Researcher: The target is a response regulator from Alphaproteobacteria, possibly just one domain of it: MEQPTVLVVERDILVRQPLAQYLRDCGYQVLEAIDADEARQALSERGGQIAVTLIDVKGVPSEHGFALANWIRSGHPGIKVLLGGTIAKVMQLAGDLCNEGPDGHLDYRTVLDHIRRLLAGREEGSTR

The starting design is a 63-residue minibinder: PSPREFRRLLARVERLFAEVMARVRNPDERESARSALEYARKTDDAGDLEIVIEHLEELLRQA

The two are predicted to dock like this:
């Protein structure tokens, strides 16, 4: 039986990369999209393999995130849509998926702390 | 969440949407509010309603 696939929609590489790796460590196949257009393309090409779409609405312009969620519900009603409005909520949702997954029970909070440190380091570097 | 609390959250979404449409002029922000309301009307998840509420409140703070 193939491992379930999660589509992650997140623009920021410093969030997307650790999030995707966390879900892969939990036993999921992970497809990544940086915006709604890439997400729609992945769903059109591989929608039969995608079980869940996890959308960081703050990491994507908000007018596109809810529109994407509506589009998925209409065209792919079998796909579960999870929306996060903060990095903490996105990682909590990923943690919930991990608990349901093949290799569950990896602590998402460690990954969340790592992401926060990466973002803090970028902000300090860019203030000059 | 109880059905009563869910209905309260959805009613709050509806009221915030009306305020957004009255006060926010940016067409893209107005369209994002419409998409958020559409999603809110179709969800059975109270967490989704809270995300929509926060989005609409942010639009109003910027108006």
């Amino acid at each position: 039986m193939e491992q379930p696939t999660v589509l992650v929609v997140e623009r920021d590489i410093l969030v997307r990369q650790p999030l995707a790796q966390y879900l892969r460590d939990c036993g999921y196949q992970v497809l990544e999209a940086i915006d709604a257009d890439e997400a729609r393309q992945a769903l059109s090409e591989r929608g039969g393999q995608i079980a869940v779409t996890l959308i960081d609405v703050k990491g994507v312009p908000s007018e596109h995130g809810f529109a994407l969620a509506n589009w998925i519900r209409s065209g792919h009603p079998g796909i579960k849509v999870l929306l996060g409005g903060t990095i903490a909520k996105v990682m909590q949702l990923a943690g919930d998926l991990c608990n349901e997954g093949p290799d569950g029970h990896l602590d998402y909070r460690t990954v969340l702390d790592h992401i926060r440190r990466l973002l803090a380091g970028r902000e300090e570097g860019s203030t000059r | 969440p109880s059905p009563r609390e869910f209905r309260r959250l959805l009613a709050r979404v509806e009221r915030l949407f009306a305020e957004v449409m009255a006060r926010v002029r940016n067409p893209d922000e107005r369209e994002s509010a419409r998409s958020a309301l559409e999603y809110a009307r179709k969800t059975d998840d109270a967490g989704d309603l809270e995300i929509v509420i926060e989005h609409l409140e942010e639009l109003l703070r910027q108006a």

How does it sit?

Modeller: Its second and third helices face the target. Binder residues S35, A36, I51, V52 and H55 gather around the target's F66, and I51 also reaches target L83 and G84. Binder Y39 lies against target A69, N70, R73 and L83. Binder E38 hydrogen-bonds to target N70, and binder S32 rests on target E63. All structures and effects on binding here are computed, not measured.

Researcher: Each round starts from the best design so far, the reference. Would I51->N likely compromise the binder's hold on the target?

Modeller: Yes, it likely would. Asparagine in this third-helix position hydrogen-bonds to the backbone of target L83 but gives up isoleucine's packing against F66, L83 and G84. The bond apparently cannot repay that loss, so I51 stays.

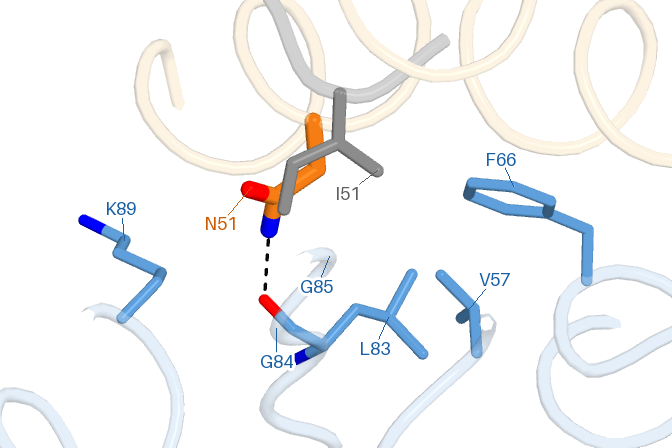
I51->N near target F66, L83 and G84, with the old side chain gray, the new one orange and target residues blue. Each close-up shows one of several predicted models, with close polar atoms joined by dashes; the description keeps to bonds found in a majority of the models.

Researcher: Does S35->Y make this a better binder?

Modeller: No, it is predicted to be a worse one. This second-helix position keeps its contact with target F66 and its backbone hydrogen bond to N70, and adds A67. The contacts don't explain the decline, though the ring may be too bulky here.

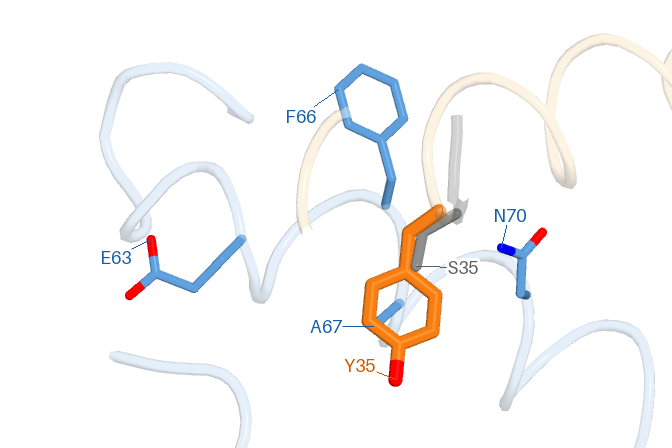
S35->Y beside target F66, A67 and N70.

Researcher: Is E38->S/H55->N predicted to strengthen or weaken binding?

Modeller: To weaken it greatly. In the reference, binder E38 hydrogen-bonds to target N70 and binder H55 leans on target F66, while the variant cannot be placed reliably. Shorter side chains may fall short of both partners, but neither swap can be blamed individually.

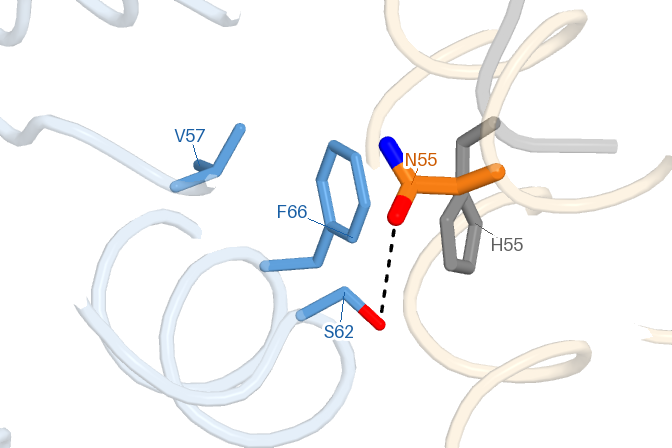
H55->N with target V57, S62 and F66.

Researcher: Can you tell me whether Y39->H damages the interface?

Modeller: Yes, predicted binding suffers badly. Histidine, on the second helix, still hydrogen-bonds to target R73 and touches L83, and it adds F66. But tyrosine's packing against A69, N70 and R73 goes, as does binder S32's contact with target E63. The smaller ring probably covers too little of this patch.

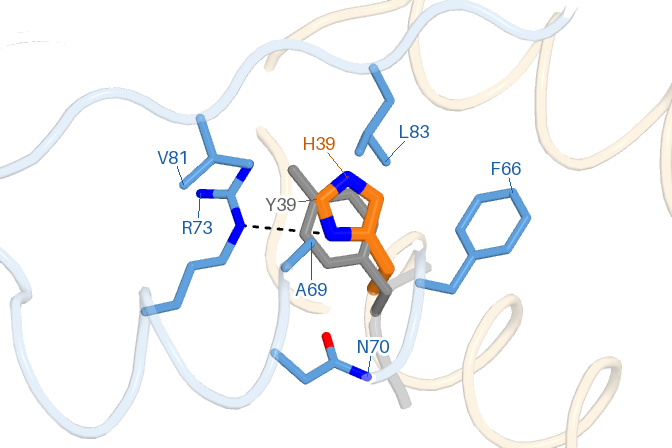
Y39->H among target F66, A69, N70, R73 and L83.

Researcher: Would A36->V/E38->S likely compromise the hold?

Modeller: Yes, the modelled hold is far weaker. The swaps replace a small second-helix residue lying against target F66 and the glutamate bonded to target N70, and no dependable bound arrangement emerges. Both double swaps so far include E38->S, which makes it suspect, but valine could also crowd F66.

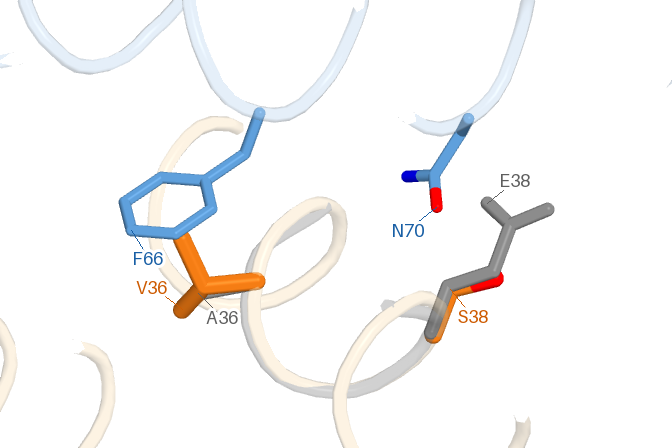
A36->V/E38->S laid onto the earlier design's pose, beside target F66 and N70.

Researcher: Does I51->T make it a better binder?

Modeller: Yes, by prediction it does. Threonine keeps isoleucine's contacts with target F66, L83 and G84 and adds a hydrogen bond to the L83 backbone. Asparagine makes that bond too, so the difference is probably threonine's compact, branched shape and its methyl group. T51 enters the reference.

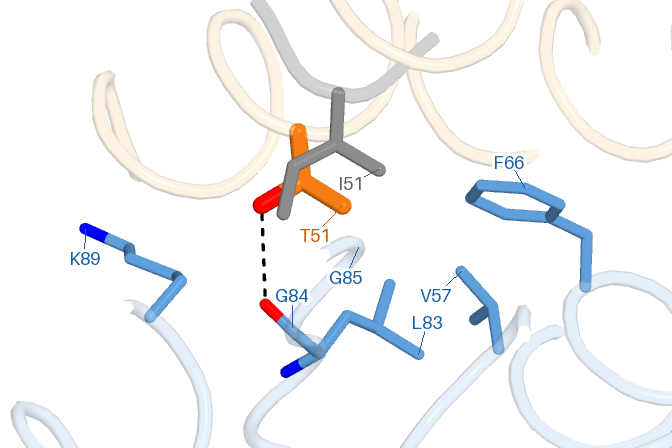
I51->T beside target F66, L83 and G84.

Researcher: Is Y39->W expected to strengthen or weaken binding?

Modeller: It is expected to strengthen it. Tryptophan retains tyrosine's contacts with target A69, N70, R73 and L83 and extends to F66 and V81. The broader ring seems to cover this largely nonpolar patch better, outweighing the loss of a backbone hydrogen bond between binder K42 and target R73. W39 is carried forward.

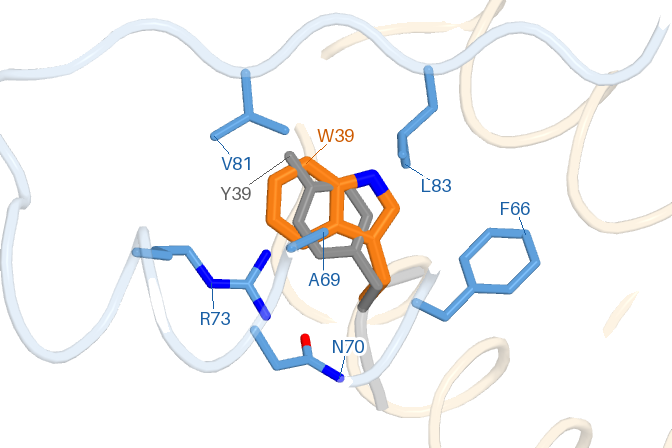
Y39->W among target F66, A69, N70, R73, V81 and L83.

Researcher: Could you tell me whether K42->R/E58->S damages the interface?

Modeller: No, predicted binding holds about level. Arginine rests against target R73 as lysine does, and serine hydrogen-bonds to target K58, which glutamate only grazes. Binder T51 sits closer against target F66, while binder W39 loses its backbone bond to target N70. These changes may cancel, and neither swap is kept.

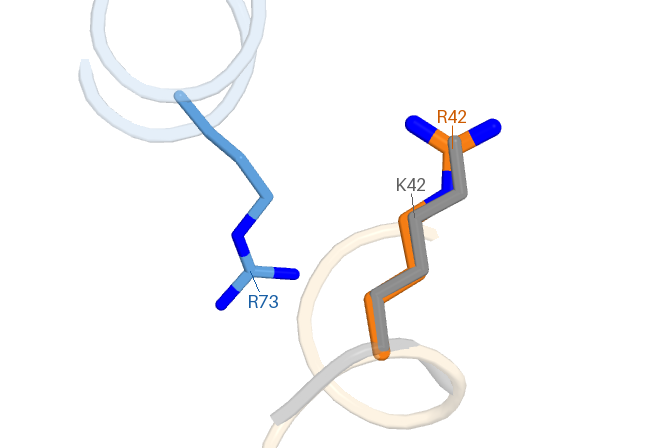
K42->R next to target R73.

Researcher: Would T51->W likely loosen the binder's hold?

Modeller: Yes, the prediction is a severe loss. In this model of the reference, threonine sits only lightly against target F66, L83, G84 and G85. Tryptophan lies instead on G85, T86 and K89, and binder D28 parts from target E63. The ring is probably too large for the original niche.

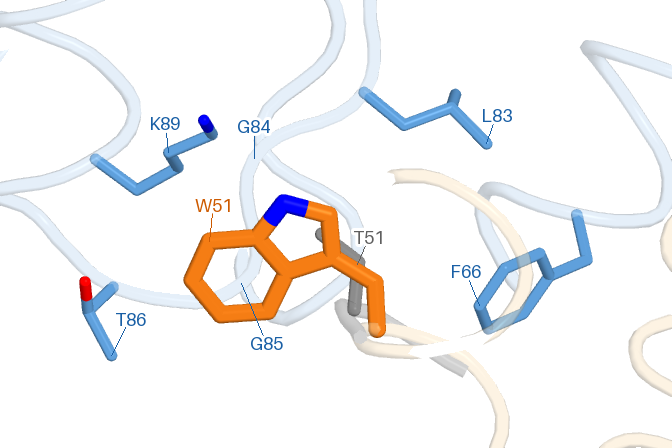
T51->W with target F66, L83, G85, T86 and K89.

Researcher: Does S32->T improve the binder?

Modeller: No, it is computed to be worse. Threonine on the second helix keeps serine's contact with target E63 and adds S62. That leaves the decline unexplained, but shows that touching more of the target need not help.

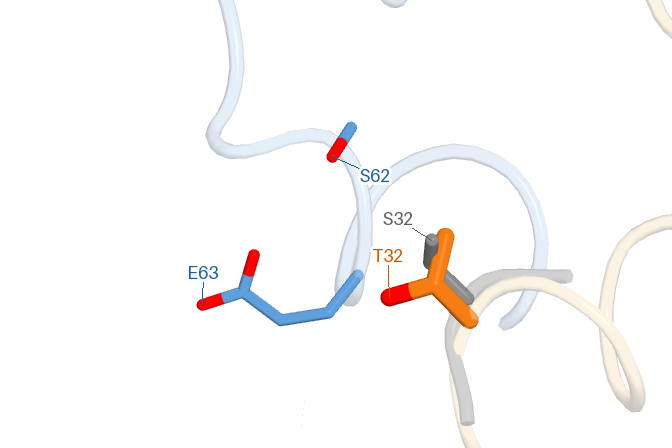
S32->T beside target S62 and E63.

Researcher: Is W39->R predicted to strengthen or weaken binding?

Modeller: To weaken it sharply. Tryptophan spans the target patch from F66 to L83, whereas the arginine variant has no trustworthy placement. Losing the broad ring and bringing a positive charge near target R73 are both plausible causes.

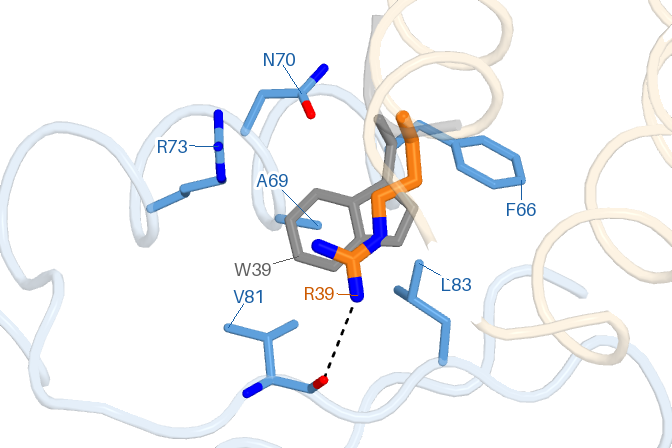
W39->R with target A69, N70, R73, V81 and L83.

Researcher: Can you say whether S35->D/T51->V damages the interface?

Modeller: No, binding is predicted to benefit. Aspartate keeps serine's contacts with target F66, A67 and N70. Valine settles against target F66, L83 and G84, where threonine's touch is light, although binder W39 loses its backbone bond to target N70. Replacing a hydroxyl with a methyl plausibly suits that nonpolar niche, but the swaps come together and share the credit. Both join the reference.

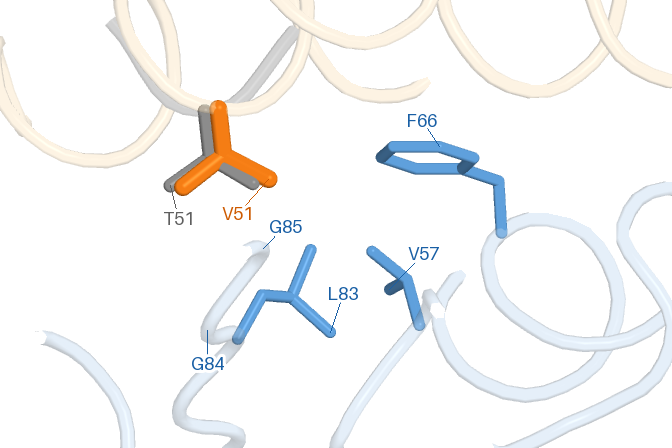
T51->V beside target F66, L83 and G84.

Researcher: Would W39->S/V51->Y likely compromise the hold?

Modeller: Yes, the expected loss is large. Serine hydrogen-bonds to target N70 and R73 but replaces none of tryptophan's packing. Tyrosine keeps target F66 while trading L83 and G84 for V57 and G85. Binder K42 gains a hydrogen bond to target S74, and binder D48 a salt bridge to target R73. These polar links apparently cannot replace the lost fit, though each swap's share is unknown.

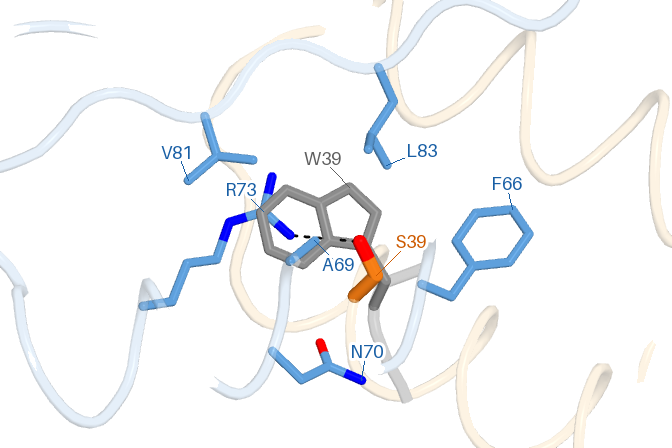
W39->S among target A69, N70, R73, V81 and L83.

Researcher: Does E31->R make for a better binder?

Modeller: No, it is predicted to be much the same. Neither side chain at this second-helix position keeps a lasting contact with the target, which probably explains why reversing the charge matters so little. E31 stays.

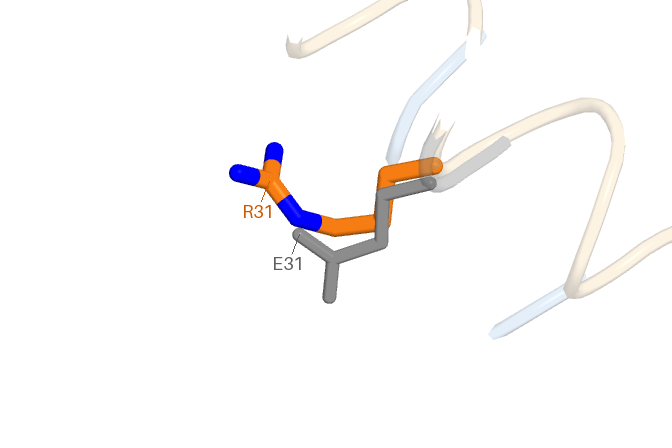
E31->R, with no target residue close enough to be drawn.

Researcher: Is V52->F expected to strengthen or weaken binding?

Modeller: A large weakening is expected. Valine on the third helix sits against target F66, while phenylalanine only brushes it, and binder E38 loses its hydrogen bond to target N70. There may be no room for the ring without disturbing the neighbouring contacts.

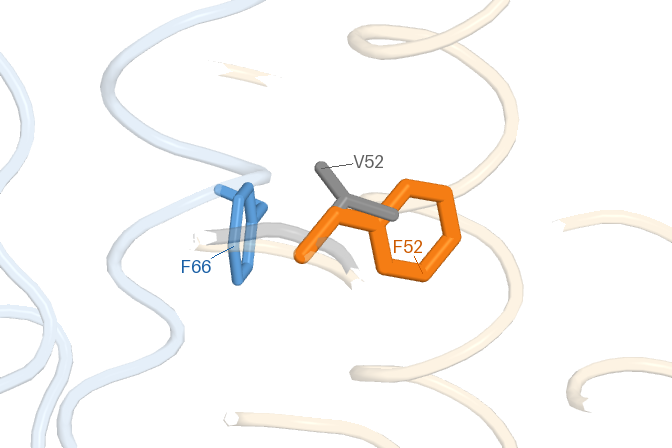
V52->F next to target F66.

Researcher: Would you be able to tell me whether E58->Q harms the interface?

Modeller: No, modelled binding holds. Glutamate on the third helix only skims target K58, and glutamine has no consistent partner. The charge seems to contribute little, and the reference is unchanged.

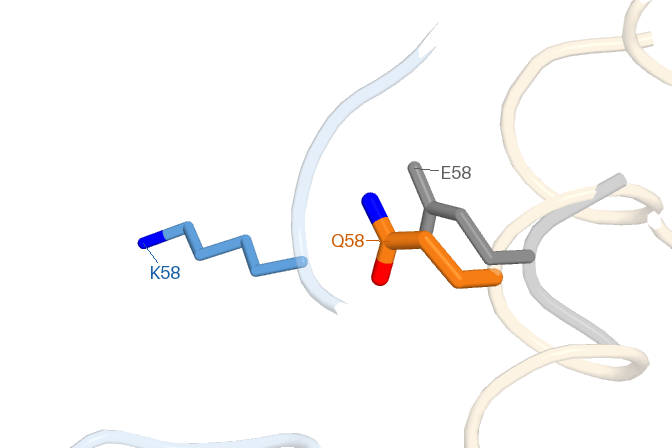
E58->Q near target K58.

Researcher: Would D28->K likely compromise the hold?

Modeller: Unlikely; the predicted hold stays about the same. In the current reference this second-helix aspartate has no stable target contact, and lysine just reaches target E63. The opposite charges probably meet too loosely to help, and D28 remains.

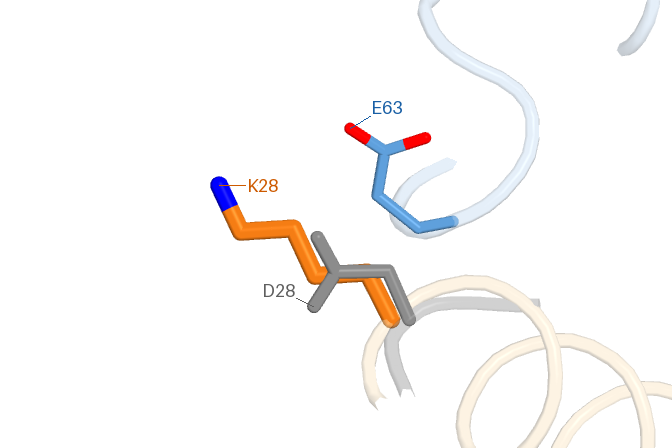
D28->K near target E63.

Researcher: Does V51->G make this a better binder?

Modeller: No, a far worse one in the prediction. With no side chain, glycine gives up valine's contacts with target F66, L83 and G84, and the bond from binder E38 to target N70 also goes. The niche is presumably left empty, and glycine may loosen the helix too.

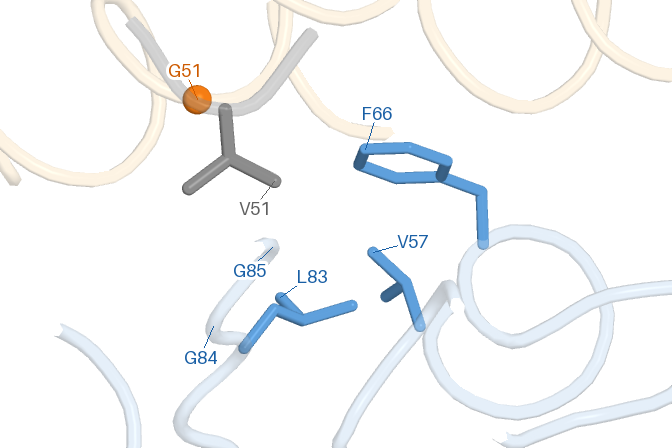
V51->G with target F66, L83 and G84.

Researcher: Is D35->N predicted to strengthen or weaken binding?

Modeller: Neither; predicted binding stays about the same. Asparagine makes the same contacts with target F66 and A67 and the same backbone bond to N70, which suggests the negative charge is unnecessary. D35 stays.

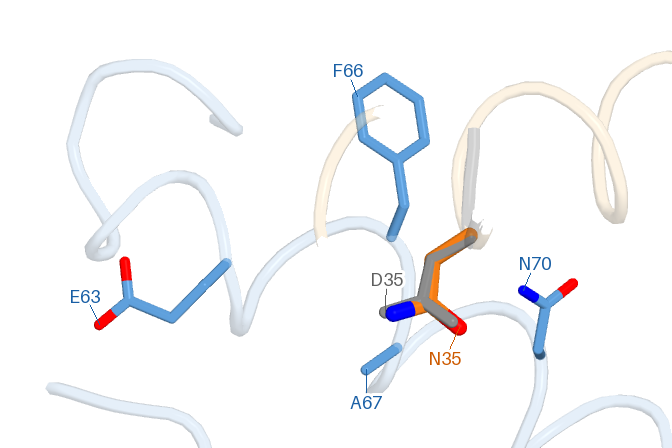
D35->N beside target F66, A67 and N70.

Researcher: Which design comes out best overall?

Modeller: The one carrying S35->D/Y39->W/I51->V. It is predicted to bind far better than the start, with a confidently modelled interface. Its sequence is: PSPREFRRLLARVERLFAEVMARVRNPDERESARDALEWARKTDDAGDLEVVIEHLEELLRQA

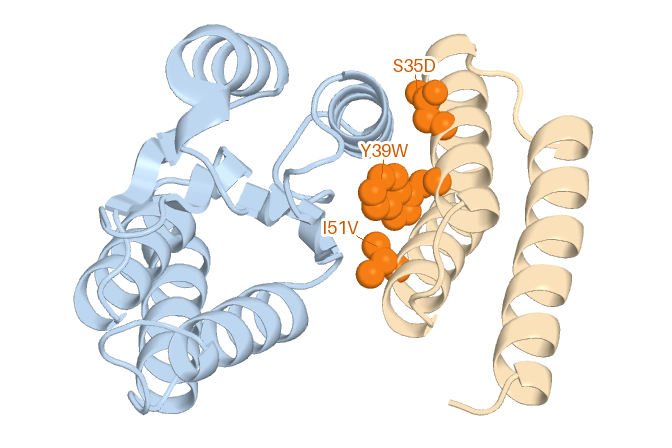
The final complex, with the target pale blue, the binder pale orange and the side chains that differ from the start as orange spheres.

Researcher: So what does this target want from a binder?

Modeller: The predictions favor a close fit around target F66 and broad cover of the neighbouring patch of A69, N70, R73, V81 and L83. Binder position 39 covers that patch best with a large aromatic side chain: tryptophan beats tyrosine, while histidine and arginine do far worse. Binder position 51 favors a compact branched residue. Threonine beats isoleucine, and valine does better still when it arrives with D35, whereas asparagine, glycine and tryptophan all lose ground.

Elsewhere on the binder, the predictions favor valine over phenylalanine at 52 and serine over threonine at 32, and position 35 accepts aspartate or asparagine but does poorly with tyrosine. A36 and H55 against target F66, and E38 bonded to target N70, look worth keeping, though they are only changed in pairs. Charge changes at binder 28, 31 and 58 offer little. Above all, the predictions argue against adding bulky rings at 35, 51 or 52, and against trading nonpolar packing for extra polar bonds.